Mutating an antibody Fv against a DUF4357 protein

Our target was a DUF4357 domain-containing protein from Alphaproteobacteria, or possibly one domain of it.

Target sequence: MSENDWFVMRPQKAQAYGRPVGDGFLVRKGSTAMREGSPRVKRDREERDRLVRQGVLVPDTDPDLYRFSRDHLFGSSSVAGGIVKDGNCSGPQSWRRPTDRKTIKEVFR

We began with this antibody Fv: VH: EVQLVESGGGLVQPDGSLRLSCAVSGYSSSDTNNINWIRQTPGKGLEWVASVGEDGMTLYNPSVKGRITISRDGSKNTFYLQMNSLRAEDTAVYYCAKKLFSASLGRFYVWGQGTLVTVSS VL: DIQLTQSPSSLSASVGDRVTITCRASKSVSVLSVNLLNWYQQKPGRAPKLLIYAASWLASGVPSRFSGSGSGTDFTLTISSLQPEDFATYYCQQILSPTRTFGQGTKVEIK

Here is the predicted structure of the unmutated complex.
Amino acid sequence: MSENDWFVMRPQKAQAYGRPVGDGFLVRKGSTAMREGSPRVKRDREERDRLVRQGVLVPDTDPDLYRFSRDHLFGSSSVAGGIVKDGNCSGPQSWRRPTDRKTIKEVFR
Amino acid sequence: EVQLVESGGGLVQPDGSLRLSCAVSGYSSSDTNNINWIRQTPGKGLEWVASVGEDGMTLYNPSVKGRITISRDGSKNTFYLQMNSLRAEDTAVYYCAKKLFSASLGRFYVWGQGTLVTVSS
Amino acid sequence: DIQLTQSPSSLSASVGDRVTITCRASKSVSVLSVNLLNWYQQKPGRAPKLLIYAASWLASGVPSRFSGSGSGTDFTLTISSLQPEDFATYYCQQILSPTRTFGQGTKVEIK
Repeated sequence: MSENDWFVMRPQKAQAYGRPVGDGFLVRKGSTAMREGSPRVKRDREERDRLVRQGVLVPDTDPDLYRFSRDHLFGSSSVAGGIVKDGNCSGPQSWRRPTDRKTIKEVFR
Repeated sequence: EVQLVESGGGLVQPDGSLRLSCAVSGYSSSDTNNINWIRQTPGKGLEWVASVGEDGMTLYNPSVKGRITISRDGSKNTFYLQMNSLRAEDTAVYYCAKKLFSASLGRFYVWGQGTLVTVSS
Repeated sequence: DIQLTQSPSSLSASVGDRVTITCRASKSVSVLSVNLLNWYQQKPGRAPKLLIYAASWLASGVPSRFSGSGSGTDFTLTISSLQPEDFATYYCQQILSPTRTFGQGTKVEIK
């Protein structure tokens, strides 16, 4: 896989790598996610907590983060991004390719 | 419960146009809003046609790009497939399908019952 | 384009039989550890229904007699004990490439 195959989000301390697959979104093993995002953001943690129970998300060495223990296919880039930042996310406008900084929306318009 | 109802099919002459609709009911606005159009013919079987995603992003099968446009109305409850320059090979049953994402259930798909498009002179 | 070839094109089987259907892709449909292949069931006069996603994960409400396996280019759908309601046509679908190609289908008929 070349670096041009991946999009990146870096909310706060987290850094996650993902790519669109069909109408879903694949997040790479080793990506990190915030345990707690912005304190003033309303959030639904049901999916995040399920991933923790299933061992998909595990504690990171940084106590502020979870880490993806394996690759995981999400239903959308917005769900994936929401879990990574622990908050509301417009996935197509948030995930960026590192080589040209284009968002998913800009690449697939 | 989520339901999808296709409409707008019918008989059309070659090089004509037709607009299909997919009405979505019973779904929360907080869910991913991916609508897919898939068509089925005896000769080519099932073929994915187009999709529109959460921020209005559209994707098309290269075989139909330039002739077919997917869109949604401002209410976000109805999705359209505009088909132009129709050919005999576009004769098919057209389905819309919605991916449902439930945090506790994973993912699953709901399909409408289909609408028949016949292109014949 | 990624072409999907199913085998067999049709089969006849009795209730209780173990049924195996294969799907071969013209190139790999795996990205890292995830297999981008779905299986669908379609009964006459009805829309397709998702059975298996990511090669091996059962969709919600699908009986445990259905299972999927495989990776890369070779995939298998298995029905461990065929039931009367399982007489249908089965399709595989790849979702790696934009064409999202389906296999040609496998018709399962009662003997």

The site on the target included a strand and loop at V21, G22 and D23, the stretch from D71 to V79, and helical residues such as E47, P92 and F108. Numbering is sequential along each chain, and antibody residues are marked heavy or light. All structures and binding changes came from computer predictions, with nothing measured at the bench. Each mutant was made from, and compared with, the best design so far.

Let's start with light L96V, in CDR-L3, where the leucine had no consistent contact with the target. The predicted effect was negative, and the antibody could no longer be placed with confidence. The contacts didn't explain this, though valine's branching near the backbone may have disturbed the loop.

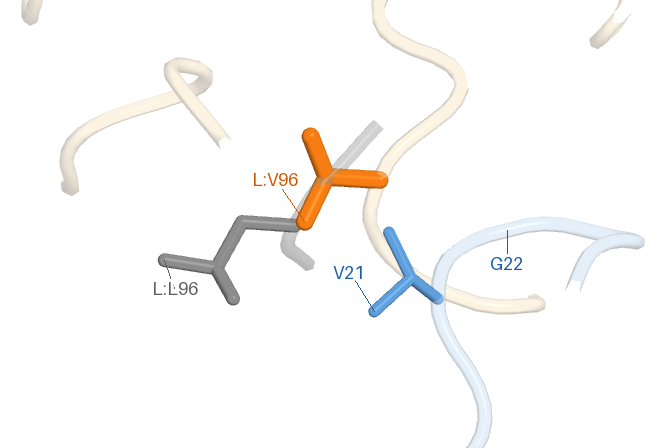
Light L96V near target V21 and G22, with the old side chain gray, the new one orange and target residues blue. The close-ups each come from a single predicted structure, whose polar contacts are dashed; the text goes by what most predictions agree on, which may be fewer bonds.

Heavy M57L changed a CDR-H2 methionine that rested against target F108. This was predicted to diminish binding, and no reliable complex emerged. Both side chains are hydrophobic, so methionine's reach and flexibility may have been what mattered.

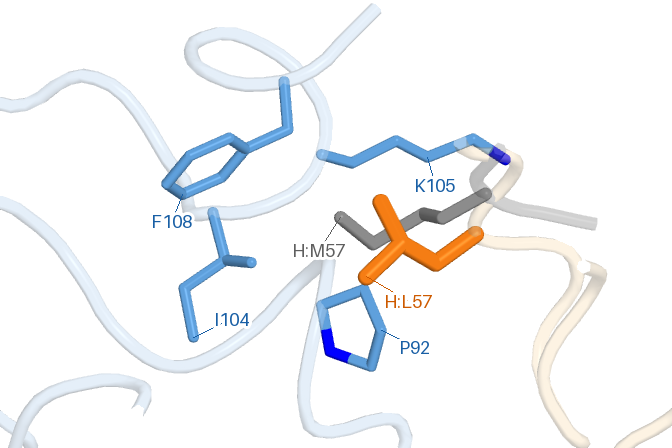
Heavy M57L with target P92, I104, K105 and F108.

Heavy K99G was in CDR-H3. The lysine formed a salt bridge with target D23, lay against D23 and G75, and hydrogen-bonded to both their backbones. The predicted effect was negative, with the binding mode left uncertain. Glycine has no side chain to supply those bonds, which was the likely reason.

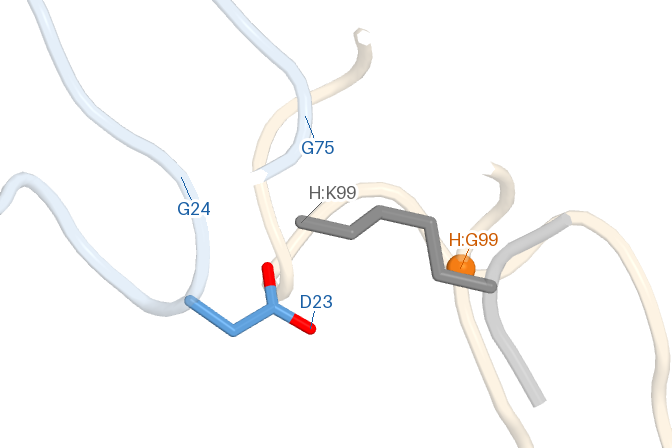
Heavy K99G laid onto the earlier design's pose, with target D23, G24 and G75.

In CDR-H2, heavy D55T replaced an aspartate that touched target P92. The mutation was predicted to diminish binding, and the partners found no convincing arrangement. Either losing the charge or adding a branch near the backbone could have been responsible.

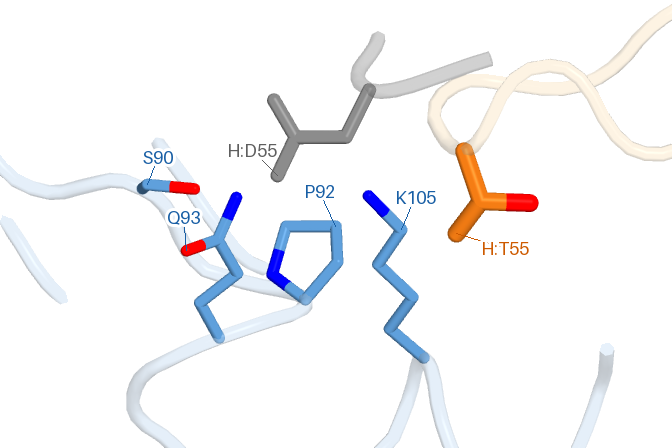
Heavy D55T with target S90, P92, Q93 and K105.

Light L36F altered a CDR-L1 leucine packed against target V21 and L73. The predicted effect was neutral, so leucine stayed. The ring kept both contacts and reached target G22, and in a shifted pose light L96 gained a backbone bond to G22. But heavy N36, heavy F101 and light V31 lost their contacts with target D23, V79 and L26, respectively. The gains and losses seem to have cancelled.

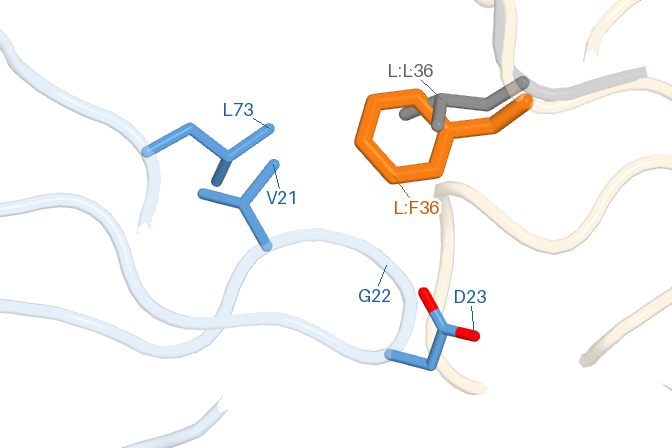
Light L36F with target V21, G22, D23 and L73, the old binder laid onto the new pose.

Light I95T involved a CDR-L3 residue whose backbone hydrogen-bonded to the backbone of target G22. The predicted effect was negative, and the docking became unreliable. Threonine can make the same backbone bond, so perhaps the larger, nonpolar isoleucine had held the loop in position for it.

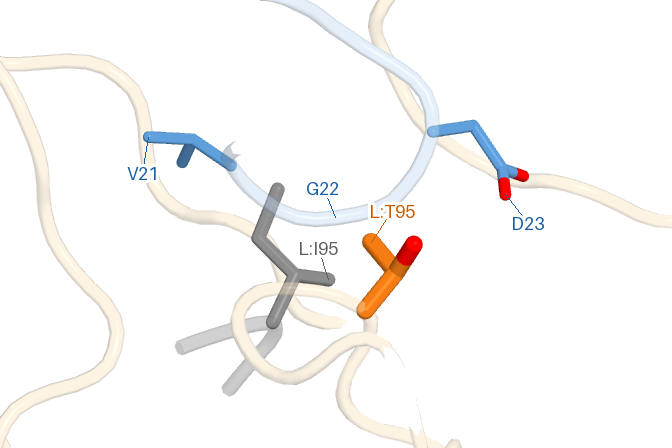
Light I95T with target V21, G22 and D23.

Light V34R changed a CDR-L1 valine nestled among target L26, D71 and L73. It was predicted to diminish binding, and no trustworthy pose remained. Arginine might in principle pair with that aspartate, but a long, charged side chain probably fitted poorly beside two leucines.

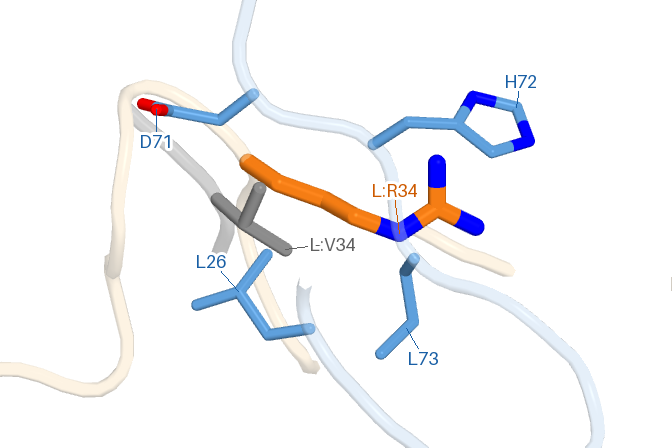
Light V34R laid onto the earlier design's pose, with target L26, D71, H72 and L73.

Now consider heavy E54D/light V31R. The CDR-H2 glutamate hydrogen-bonded to target S76 and S78 and touched P92, while the CDR-L1 valine lay on target L26. Together the mutations had a negative predicted effect, leaving the complex unresolved. Aspartate may have fallen short of the serines, or arginine may have spoiled a hydrophobic contact; we couldn't tell which.

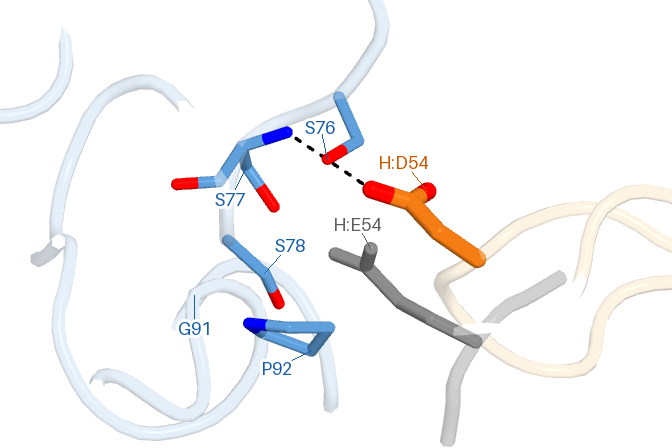
Heavy E54D with target S76, S77, S78 and P92.

Heavy N34D/A103L changed a CDR-H1 asparagine that grazed target D23 and G75, and a CDR-H3 alanine set against target E47. The pair was predicted to diminish binding and gave no dependable pose. A new negative charge near target D23 and crowding by the leucine were both plausible causes.

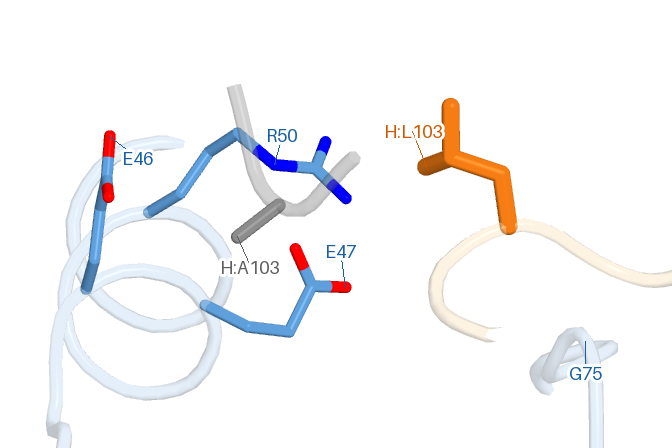
Heavy A103L laid onto the earlier design's pose, with target E46, E47, R50 and G75.

Heavy A103Y changed only that alanine beside target E47. The predicted effect was negative, and the antibody's placement was again doubtful. Both mutants with a larger residue here had fared worse, suggesting that space was tight.

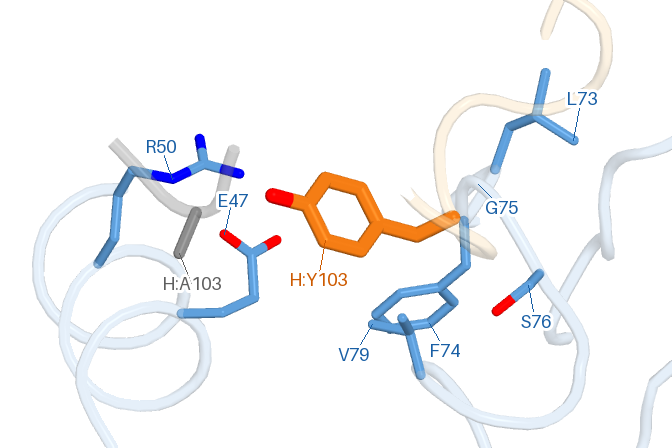
Heavy A103Y laid onto the earlier design's pose, with target E47, R50, F74 and V79 among the residues drawn.

Heavy L59F replaced a CDR-H2 leucine that only brushed target G22. The predicted effect was strongly positive, and this mutant replaced the starting antibody as the best design so far. Yet the phenylalanine made no stable target contact. Elsewhere, heavy D55 gained a hydrogen bond to target Q93, while heavy N36 let go of target D23 and light V34 of target L73. Those changes hardly explained so large a gain; the ring may have acted indirectly, by settling the antibody's loops.

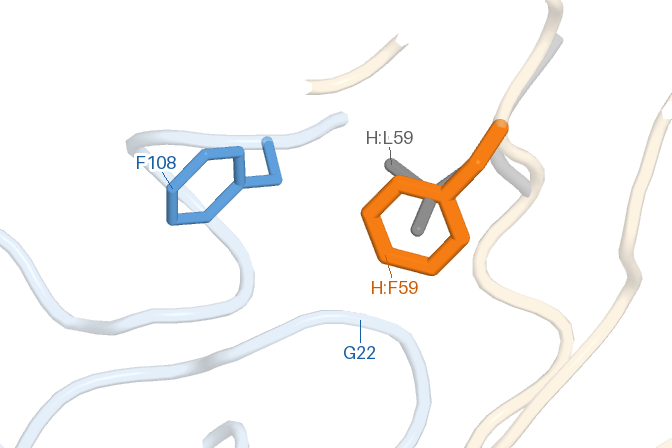
Heavy L59F with target G22 and F108.

On that background came heavy T32V/light R100K. The CDR-H1 threonine had no regular target partner, and the CDR-L3 arginine leaned on target G22. This mutant was predicted to diminish binding. The valine skimmed target S78, the lysine formed a salt bridge with target D23, and light W57 reached target R70. However, heavy D55, M57 and A103 lost interactions with target Q93, P92 and R50, respectively. Those losses apparently outweighed a new salt bridge, though neither mutation could be blamed alone.

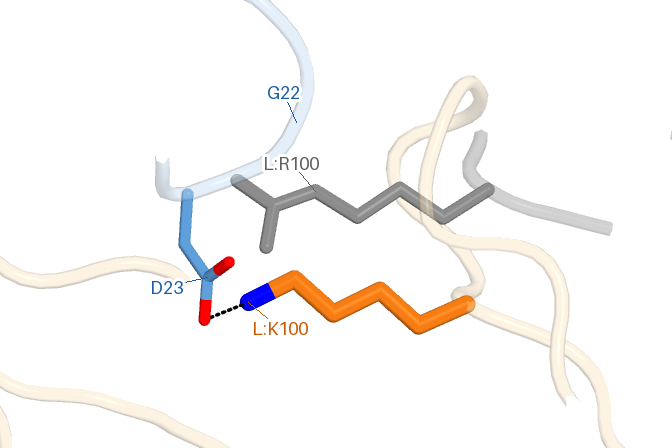
Light R100K with target G22 and D23.

Heavy K99N returned to the lysine that engaged the charge of target D23 and the backbones of D23 and G75. The predicted effect was strongly negative, with no credible complex. Asparagine is polar but short and neutral. Taken with the glycine mutant, this suggested that the position needed lysine's length, its charge, or both.

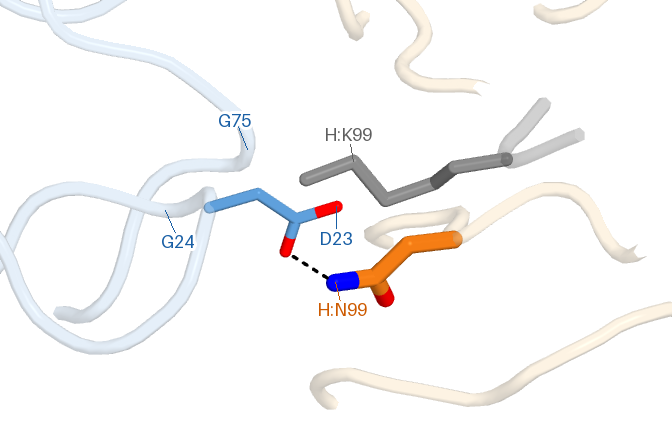
Heavy K99N with target D23, G24 and G75.

In heavy Y109S/light L96A, the CDR-H3 tyrosine had been hydrogen-bonded to target D23, while the leucine still lacked a steady partner. The predicted effect was negative. Neither new residue held on to the target, and the pose moved. Light V31 picked up target V21, but heavy E54 lost its packing on target S76, and heavy K99 lost its bonds to the target backbone. Serine was probably too short to reach D23, although the light-chain mutation may also have contributed, as valine there had been unfavorable by itself.

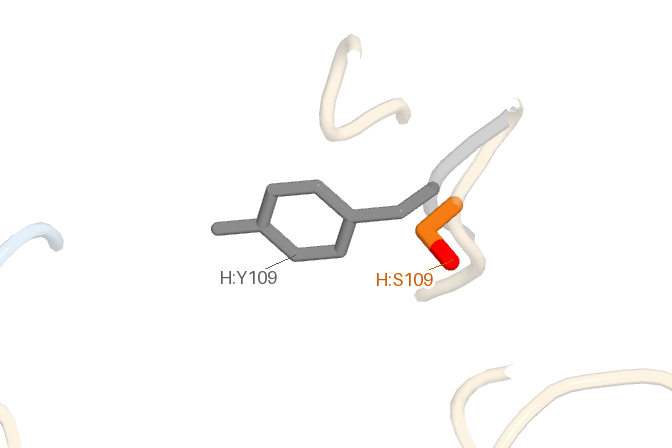
Heavy Y109S, the old binder laid onto the new pose, with no target residue close enough to draw.

Light P98L replaced a CDR-L3 proline that made no lasting target contact. It was predicted to boost binding greatly, and it joined heavy L59F in the best design so far. The leucine itself just grazed target G22, but the pose shifted. Heavy S102 gained a backbone bond to target G75, heavy A103 settled against target E47, and light K27 formed a salt bridge with target E3. Heavy A103 gave up its bond to target R50, and heavy R107 its contact with target L73. Releasing proline's constraint on the backbone may have let the antibody seat itself better.

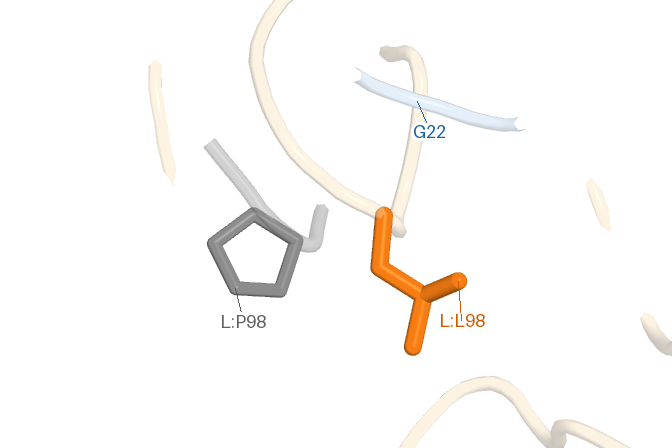
Light P98L with target G22.

Heavy F101L/light S33T changed a CDR-H3 phenylalanine in faint contact with target S76 and V79, and a CDR-L1 serine bonded to target D71 through both backbone and side chain. The predicted effect was positive, and both mutations were carried forward. Leucine packed against target V79, and threonine preserved the bonds to D71. Heavy E54 and S102 gained hydrogen bonds to target S76 and E47, respectively, and light V31 reached target R19. The recent links from heavy S102 to target G75 and from light K27 to target E3 disappeared. Leucine may have fitted more snugly, or threonine may have stiffened its loop, but the credit belonged to the pair.

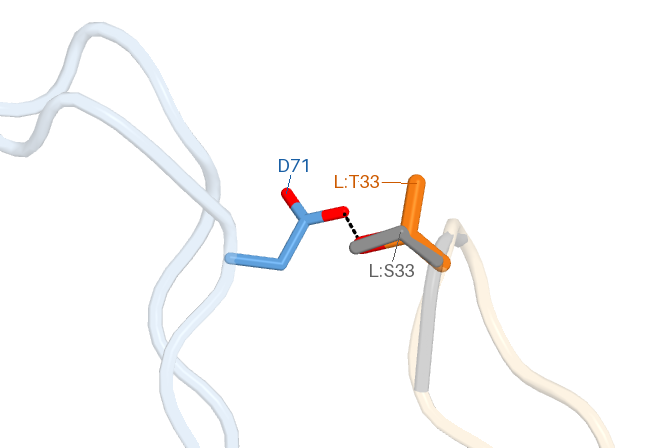
Light S33T with target D71.

Light V31L enlarged the CDR-L1 valine now resting on target R19 and L26. Predicted binding was essentially unchanged, and valine was retained. Leucine kept the same partners. New contacts from heavy D55, heavy M57 and light L98 reached target K105, I104 and F108, respectively, while heavy S102 lost its bond to target E47. Either aliphatic side chain seemed to serve.

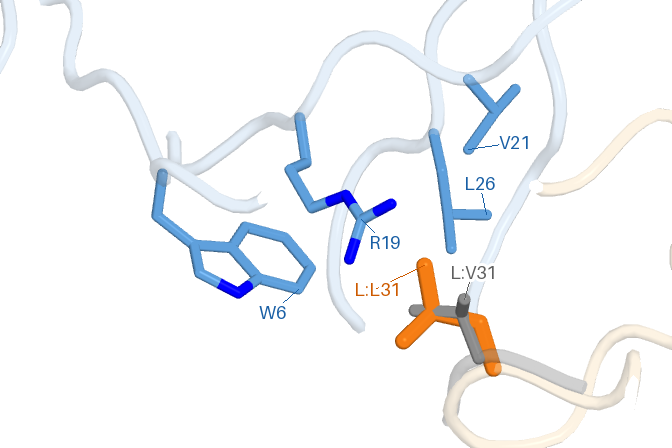
Light V31L with target W6, R19, V21 and L26.

The best design overall therefore carried heavy L59F/F101L and light S33T/P98L. Its interface was modelled with confidence, and its predicted binding was far better than at the start.

Final sequence: VH: EVQLVESGGGLVQPDGSLRLSCAVSGYSSSDTNNINWIRQTPGKGLEWVASVGEDGMTFYNPSVKGRITISRDGSKNTFYLQMNSLRAEDTAVYYCAKKLLSASLGRFYVWGQGTLVTVSS VL: DIQLTQSPSSLSASVGDRVTITCRASKSVSVLTVNLLNWYQQKPGRAPKLLIYAASWLASGVPSRFSGSGSGTDFTLTISSLQPEDFATYYCQQILSLTRTFGQGTKVEIK

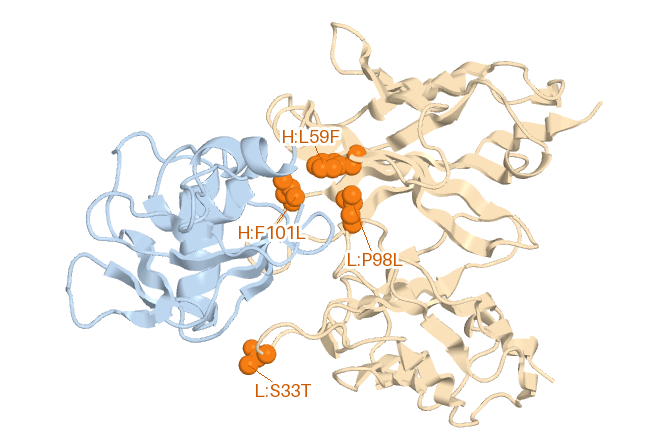
The final complex, with the target pale blue, the binder pale orange and side chains that differ from the start as orange spheres.

So what did this target want? The predictions favored a polar network around target D23, with a lysine at heavy 99 supported by heavy Y109 and light R100. They favored acidic residues in CDR-H2, where heavy E54 bonded to target S76, S77 and S78, and heavy D55 to target S90, Q93 and K105, beside a flexible methionine at heavy 57. Modest hydrophobic residues suited light 31, 34 and 36, against target V21, L26 and L73, and heavy 101, against target V79. A hydroxyl at light 33 served target D71, and the backbones of light I95 and L96 held target G22.

The predictions argued against shortening the polar anchors, adding bulk at heavy 103, putting arginine against the hydrophobic patch, or trimming light I95 and L96, though some of that evidence came from paired mutations. The largest predicted gains came from phenylalanine at heavy 59 and leucine at light 98. Both scarcely met the target when introduced, so they probably helped by positioning the residues that did.